Researcher: How does a binder grip a surface crowded with acidic side chains, where polar groups give up water reluctantly and hydrophobic footholds are scattered? That is the problem posed by this DUF211 domain-containing protein from unclassified Candidatus Bathyarchaeota.

The target sequence is: MTEEYEEGEAVITRVVIDVMKPRELPLIDLASALCLVDGVDEVHIIVSEVDVKTETMKITVAGNSIDCDELYKTLEDYGCALRSTDEVVAVRK

The starting nanobody (VHH) is: QVQLVETGGGLVQPGGSLRLSCTASGFTLRYYSMTWYRQAPGKQRELVAVIASSGNYTNYTDSVRGRFTISRDNTKNMVYLQMNSLKPEDTAVYYCNVVSKNSWGQGTQVTVSS

Structure prediction before any mutation:
Amino acid sequence: MTEEYEEGEAVITRVVIDVMKPRELPLIDLASALCLVDGVDEVHIIVSEVDVKTETMKITVAGNSIDCDELYKTLEDYGCALRSTDEVVAVRK
Amino acid sequence: QVQLVETGGGLVQPGGSLRLSCTASGFTLRYYSMTWYRQAPGKQRELVAVIASSGNYTNYTDSVRGRFTISRDNTKNMVYLQMNSLKPEDTAVYYCNVVSKNSWGQGTQVTVSS
Repeated sequence: MTEEYEEGEAVITRVVIDVMKPRELPLIDLASALCLVDGVDEVHIIVSEVDVKTETMKITVAGNSIDCDELYKTLEDYGCALRSTDEVVAVRK
Repeated sequence: QVQLVETGGGLVQPGGSLRLSCTASGFTLRYYSMTWYRQAPGKQRELVAVIASSGNYTNYTDSVRGRFTISRDNTKNMVYLQMNSLKPEDTAVYYCNVVSKNSWGQGTQVTVSS
């Protein structure tokens, strides 16, 4: 057998991010879009602050081999701003 | 079954306009964000525009901002893309899609050439 089965690949299974969302973008629309990112199984969003133009929220994304580049691009495409990445869980597969 | 059918493409000169339509069947468009994507030959599909389920939020890729307008008519289960000031770089097959991204129609060809 080849070393393909022995390759230690670090994959991301959880990310917690602090995000600003345009007020007019419905939360459900954003949650649905993030759930369709490759490797995502679950999205949990908590709104922490509401301003006249934006909402600040904590998003927990859980899955298996999450495509983080697609995740961040989806946020950008929907007009959201990533403020910080607060937690990351990586596992060896 | 979910179907998305794009129409309205064609050949147009630079500076011209086209309006694309997307007809949805098999689901209620009203509950979903809708997107337009485009794919030029030999390139990856890229996002053009998004419109939220409410219709009150839109966003655009930078190269089309100010020239294209996405809209929706939930009573007719339709989404539109108004394309103004067209450039040769806009030449592509245009697809509408729902958030699911797993089902693509044939698209509609837009060709901008002098």

Modeller: All the effects we discuss are judged at the interface of computationally predicted structures, and none is measured. Residues are numbered sequentially along each chain, without an antibody scheme. Every substitution is in the binder and is compared with the working design, the best so far. That is initially the starting nanobody, which has no reliable docked position.

Researcher: What does Ser53→Asp do in CDR2?

Modeller: The prediction is essentially unchanged. Neither version docks convincingly, so the added charge has no identifiable partner. Ser53 stays.

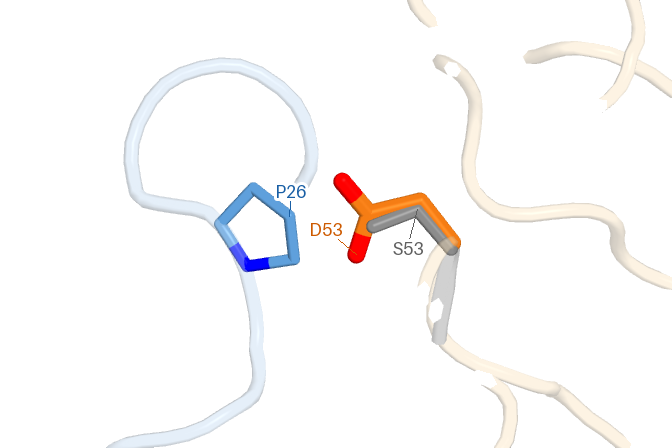
Ser53→Asp near target Pro26, with the old binder laid onto the new pose, the old side chain gray, the new one orange and target residues blue. Here and below, any dashes link polar atoms that lie close in one sampled model; some don't hold up in repeat predictions, and the text doesn't count them.

Researcher: And Tyr57→Lys, in the same loop?

Modeller: A predicted loss, so it is dropped. Lysine might seem suited to an acidic surface, but the pose remains uncertain and no contact explains the result.

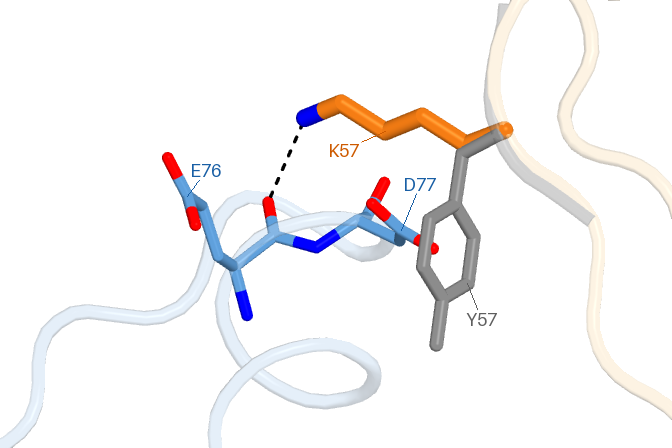
Tyr57→Lys near target Glu76 and Asp77, with the old binder laid onto the new pose.

Researcher: What about Ala52→Phe, also in CDR2?

Modeller: This too gives a predicted loss. With or without the ring, the binder's placement is too doubtful to say why. Ala52 remains.

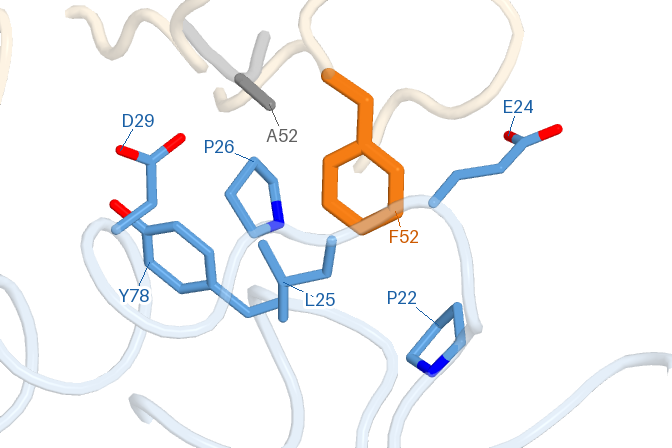
Ala52→Phe with target Pro22, Glu24, Leu25, Pro26, Asp29 and Tyr78.

Researcher: How does Thr35→Ser in CDR1 fare together with Ser100→Leu in CDR3?

Modeller: The pair brings a predicted loss and is discarded. There is still no dependable pose, and this trial cannot separate their effects.

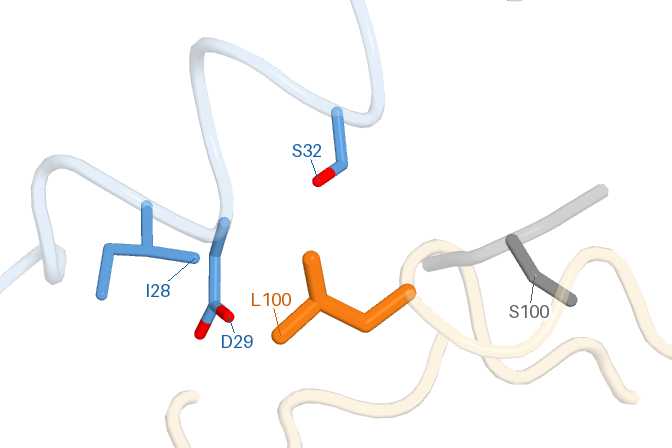
Ser100→Leu near target Ile28, Asp29 and Ser32, with the old binder laid onto the new pose.

Researcher: And Ser33→Thr in CDR1 with Tyr57→Trp?

Modeller: Together they give a predicted gain, and both enter the working design. A credible pose now emerges. Binder Thr33 hydrogen-bonds to target Asp29 and rests against it, while binder Trp57 lies against target Pro22, Glu24, Tyr78 and Gly79. Threonine adds a methyl group while keeping a hydroxyl, and tryptophan offers a broader ring face. Either could help, so the credit stays with the pair.

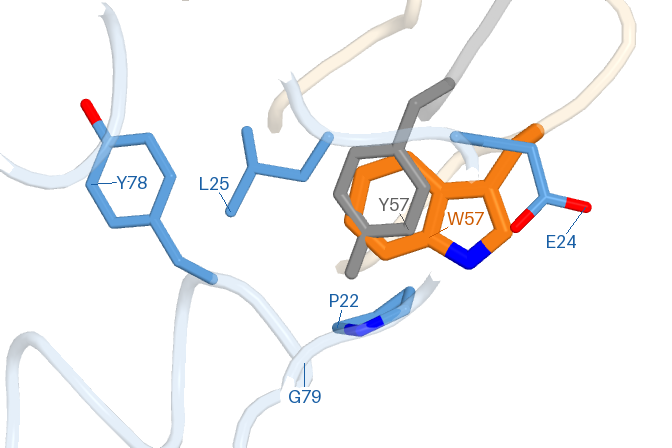
Tyr57→Trp with target Pro22, Glu24, Leu25, Tyr78 and Gly79.

Researcher: What happens with Val50→Met in CDR2?

Modeller: The result is a predicted loss. Valine sits against target Tyr78, whereas with methionine the pose becomes unreliable. A longer, more flexible side chain may fit poorly beside that ring, so Val50 is retained.

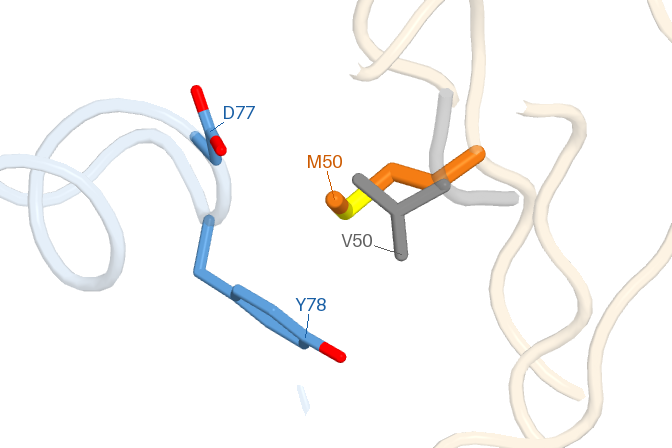
Val50→Met with target Asp77 and Tyr78.

Researcher: What does the trial of Thr35→Ile show?

Modeller: No appreciable predicted change, and Thr35 stays. Either side chain contacts target Tyr78. Binder Trp57 picks up target Leu25, but binder Tyr37 and Val50 lose their contacts with Tyr78, and binder Thr61 loses its hydrogen bond to target Asp77. The rearrangement appears to bring no net benefit.

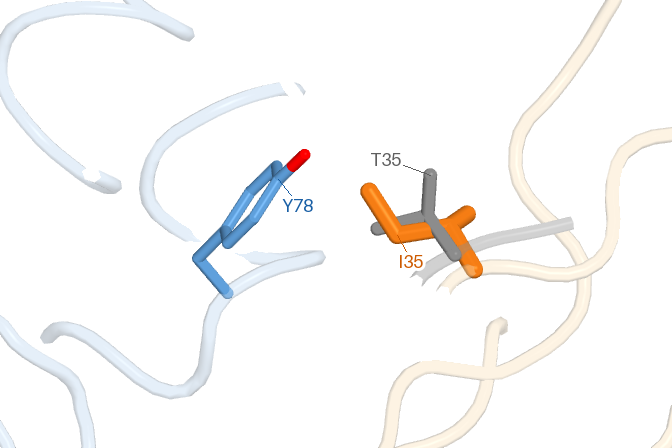
Thr35→Ile with target Tyr78.

Researcher: And Ser100→Leu on its own?

Modeller: It comes out as a predicted loss and is set aside. Serine only brushes target Asp29 and Ser32, and with leucine the docking becomes uncertain. A bulky hydrophobic group may be awkward beside those polar residues.

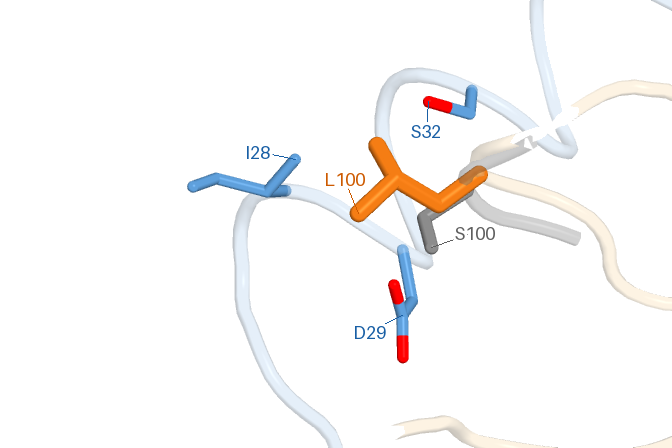
Ser100→Leu with target Ile28, Asp29 and Ser32.

Researcher: How about Asn59→Gln in CDR2?

Modeller: There is a predicted loss, so Asn59 is kept. Asparagine hydrogen-bonds to the target backbone at Glu76 and Asp77, while glutamine instead leans on target Tyr78 and Gly79. Binder Trp57 trades target Tyr78 for Leu25, and binder Thr33 stops packing against target Asp29. The extra methylene probably puts the amide out of register with the backbone.

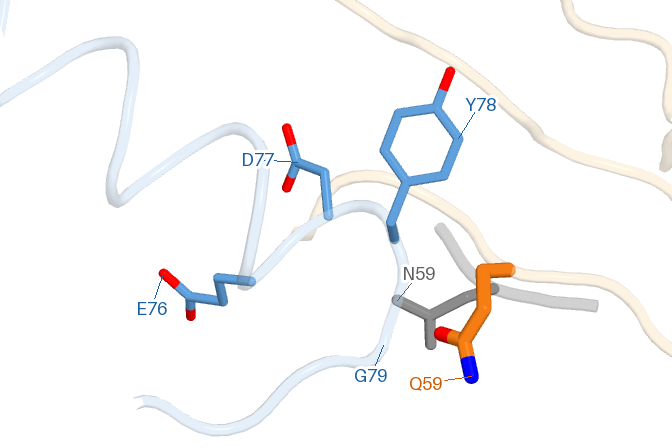
Asn59→Gln with target Glu76, Asp77, Tyr78 and Gly79.

Researcher: What comes of Thr35→Ala?

Modeller: A large predicted gain, and it joins the working design. Threonine presses against target Tyr78, which alanine only grazes. In the binder framework, Gln44 gains a hydrogen bond to target Asp67 and Glu46 a salt bridge with target Lys73, although binder Thr33 loses its packing against target Asp29. The smaller residue may let the framework settle against the target. Size is unlikely to be the whole explanation, since the larger isoleucine is about as good as threonine.

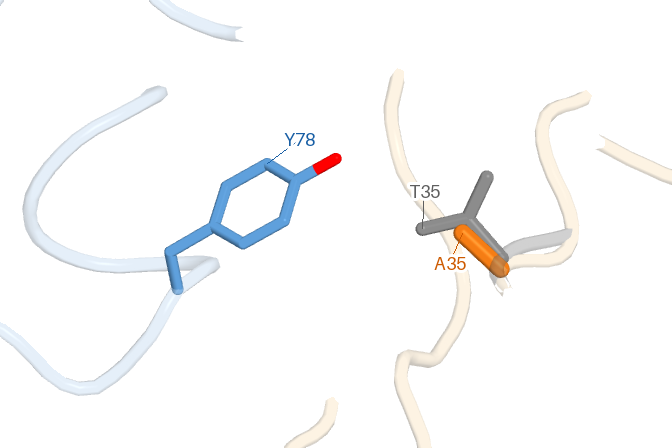
Thr35→Ala with target Tyr78.

Researcher: And Ser100→His?

Modeller: The predicted loss is large, and Ser100 stays. Serine lightly touches target Ile28, Asp29 and Ser32, whereas histidine packs against Ile28 and brings a backbone hydrogen bond with Ser32. Those closer contacts do not explain the outcome. Taken with leucine, it suggests this position tolerates bulk poorly.

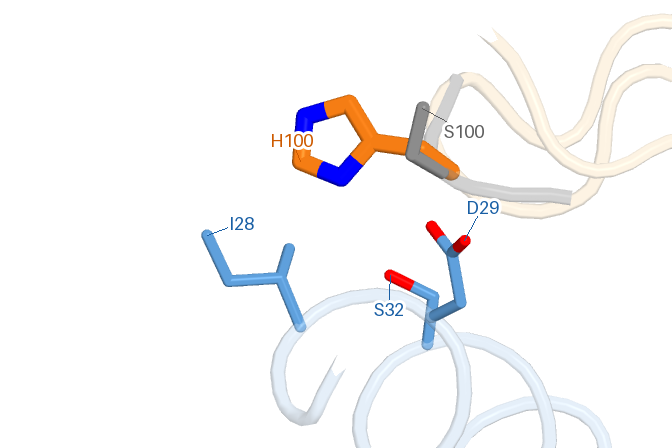
Ser100→His with target Ile28, Asp29 and Ser32.

Researcher: What is the effect of Ala52→Ile?

Modeller: It yields a predicted gain and is carried forward. Alanine scarcely reaches target Glu24, but isoleucine packs against it, plausibly using the hydrocarbon portion that even a charged residue offers. Binder Thr33 regains its packing against target Asp29, and binder Ser100 forms a backbone hydrogen bond with that aspartate. These seem to outweigh losing the bond from binder Asn59 to target Glu76 and the contact of binder Val99 with target Tyr78. Bulk alone is an unlikely explanation, given the loss with phenylalanine in the starting design.

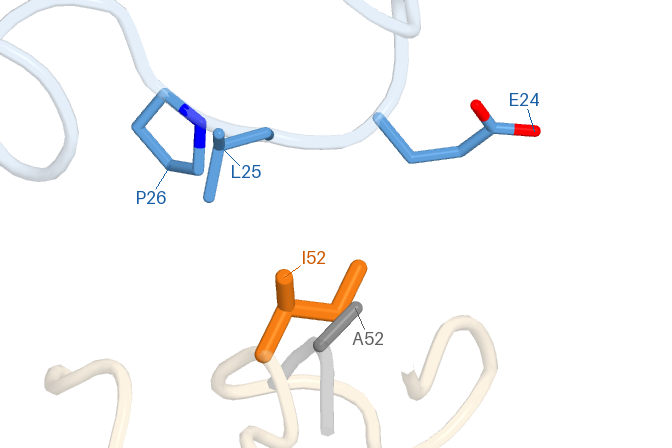
Ala52→Ile with target Glu24, Leu25 and Pro26.

Researcher: And Val50→Ile?

Modeller: Here the models give a predicted loss. Both residues contact target Tyr78, and binder Asn102 even gains a contact with target Leu36, so the contacts offer no clear cause. As with methionine, anything larger than valine may be hard to accommodate. Val50 remains.

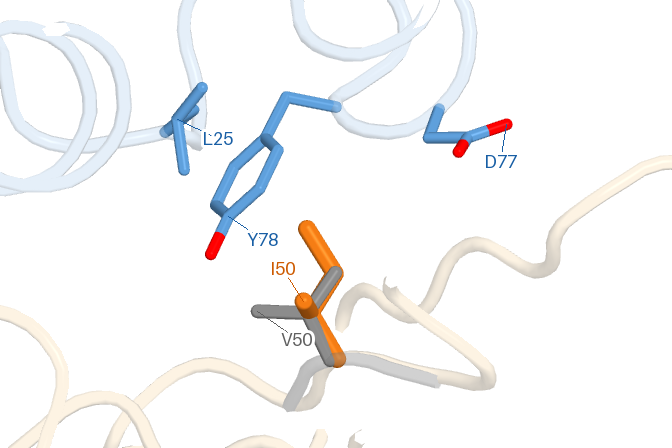
Val50→Ile with target Leu25, Asp77 and Tyr78.

Researcher: What about Asn59→Ser?

Modeller: The prediction stays about level, and the working design keeps asparagine. Serine preserves the hydrogen bond to the backbone of target Asp77 and also nestles against target Tyr78. Together with the glutamine result, this suggests that a short polar side chain is what matters.

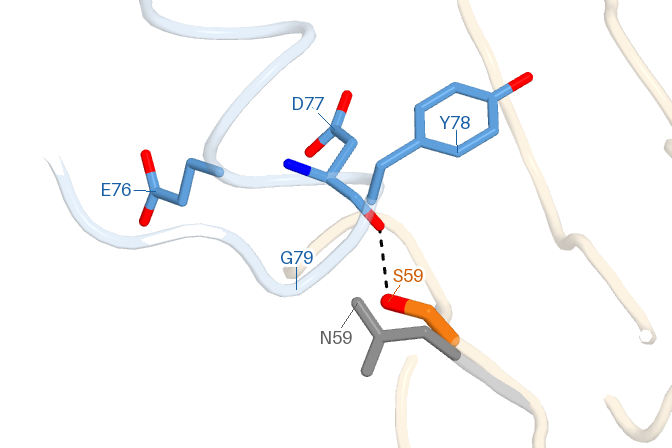
Asn59→Ser with target Glu76, Asp77, Tyr78 and Gly79.

Researcher: How do Thr33→Ser and Ile52→Ser fare together?

Modeller: They produce a large predicted loss, and neither is kept. Binder Ser33 still hydrogen-bonds to target Asp29 but lacks threonine's packing. Binder Ser52 gives up target Glu24 and finds no lasting partner, and the backbone bond between binder Ser100 and target Asp29 disappears. Removing nonpolar surface probably loosens this patch, though the blame cannot be divided between the substitutions.

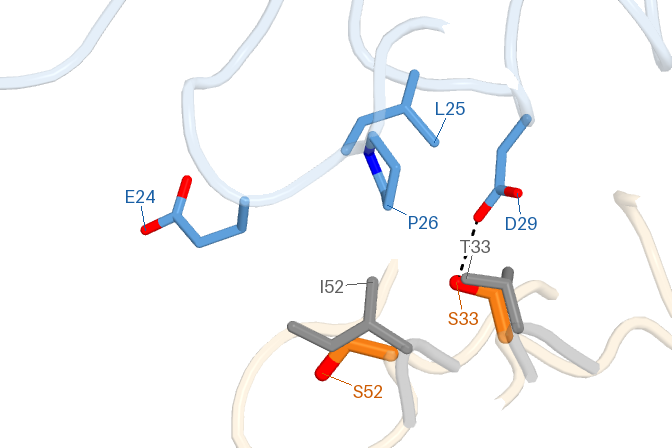
Thr33→Ser and Ile52→Ser with target Glu24, Leu25, Pro26 and Asp29.

Researcher: What does Tyr31→Asp do in CDR1?

Modeller: It brings a predicted gain and becomes part of the working design. Neither residue makes a persistent contact with the target, so the interface does not account for it. An indirect effect on the loop is possible, but that is conjecture.

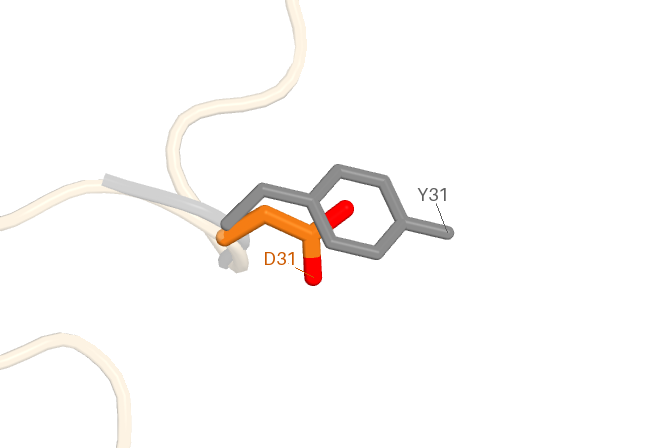
Tyr31→Asp, with no target residue close enough to be drawn.

Researcher: And Ile52→Leu?

Modeller: A predicted loss follows, leaving Ile52 in place. Both isomers rest against target Glu24, so the difference presumably lies in shape. Isoleucine branches closer to the backbone, which may give a better fit or a steadier loop.

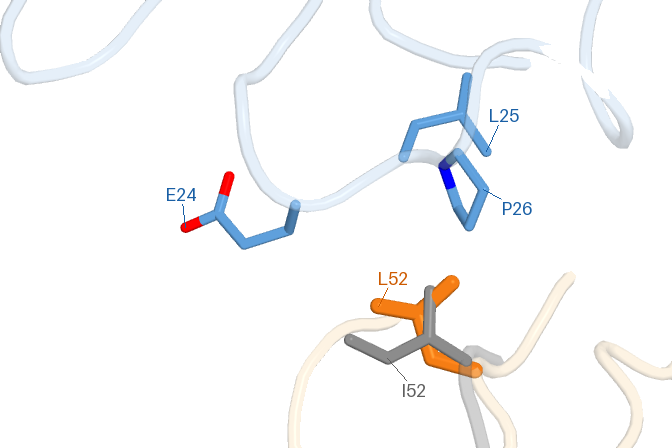
Ile52→Leu with target Glu24, Leu25 and Pro26.

Researcher: Which design is best overall?

Modeller: The one carrying Tyr31→Asp, Ser33→Thr, Thr35→Ala, Ala52→Ile and Tyr57→Trp. It shows a large predicted gain over the start and has a confidently modelled interface, though whether it really binds is unknown.

Its sequence is: QVQLVETGGGLVQPGGSLRLSCTASGFTLRDYTMAWYRQAPGKQRELVAVIISSGNWTNYTDSVRGRFTISRDNTKNMVYLQMNSLKPEDTAVYYCNVVSKNSWGQGTQVTVSS

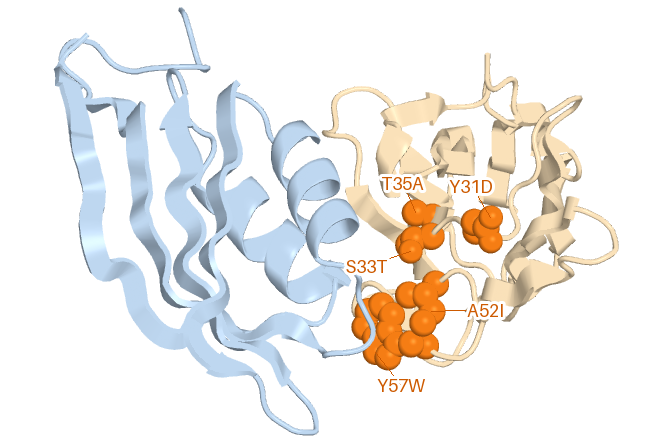
The final complex, with the target pale blue, the binder pale orange and the side chains that differ from the start as orange spheres.

Researcher: So what does this target want from a binder?

Modeller: The predictions favor well-fitted packing combined with short polar contacts. Binder Trp57 spreads a broad ring over target Pro22, Glu24 and Leu25, with branched Ile52 also against Glu24. Target Asp29 receives a hydrogen bond and packing from binder Thr33, packing from Val99 and a backbone bond with the small Ser100. Around target Tyr78, the binder supplies hydrophobic Leu47 and Val50, a hydrogen bond from Tyr37 and a small alanine at position 35. Binder position 59 suits asparagine or serine, either of which reaches the target backbone at Asp77. Aspartate is favored at binder position 31, for reasons that remain unclear.

The modelled interface also draws on framework residues that these trials leave untested. Binder Gln44 hydrogen-bonds to target Asp38, Asp67 and Glu70, and binder Thr61 to target Lys73 and Asp77. Binder Glu46 pairs with target Lys73, and binder Trp104 covers target Leu36. Binder Asp62 sits near the like charge of target Glu76, a possible weakness.

In the binder, the predictions argue against enlarging positions 50 or 100, glutamine at 59, lysine at 57, leucine or phenylalanine at 52, and trimming both 33 and 52 to serine.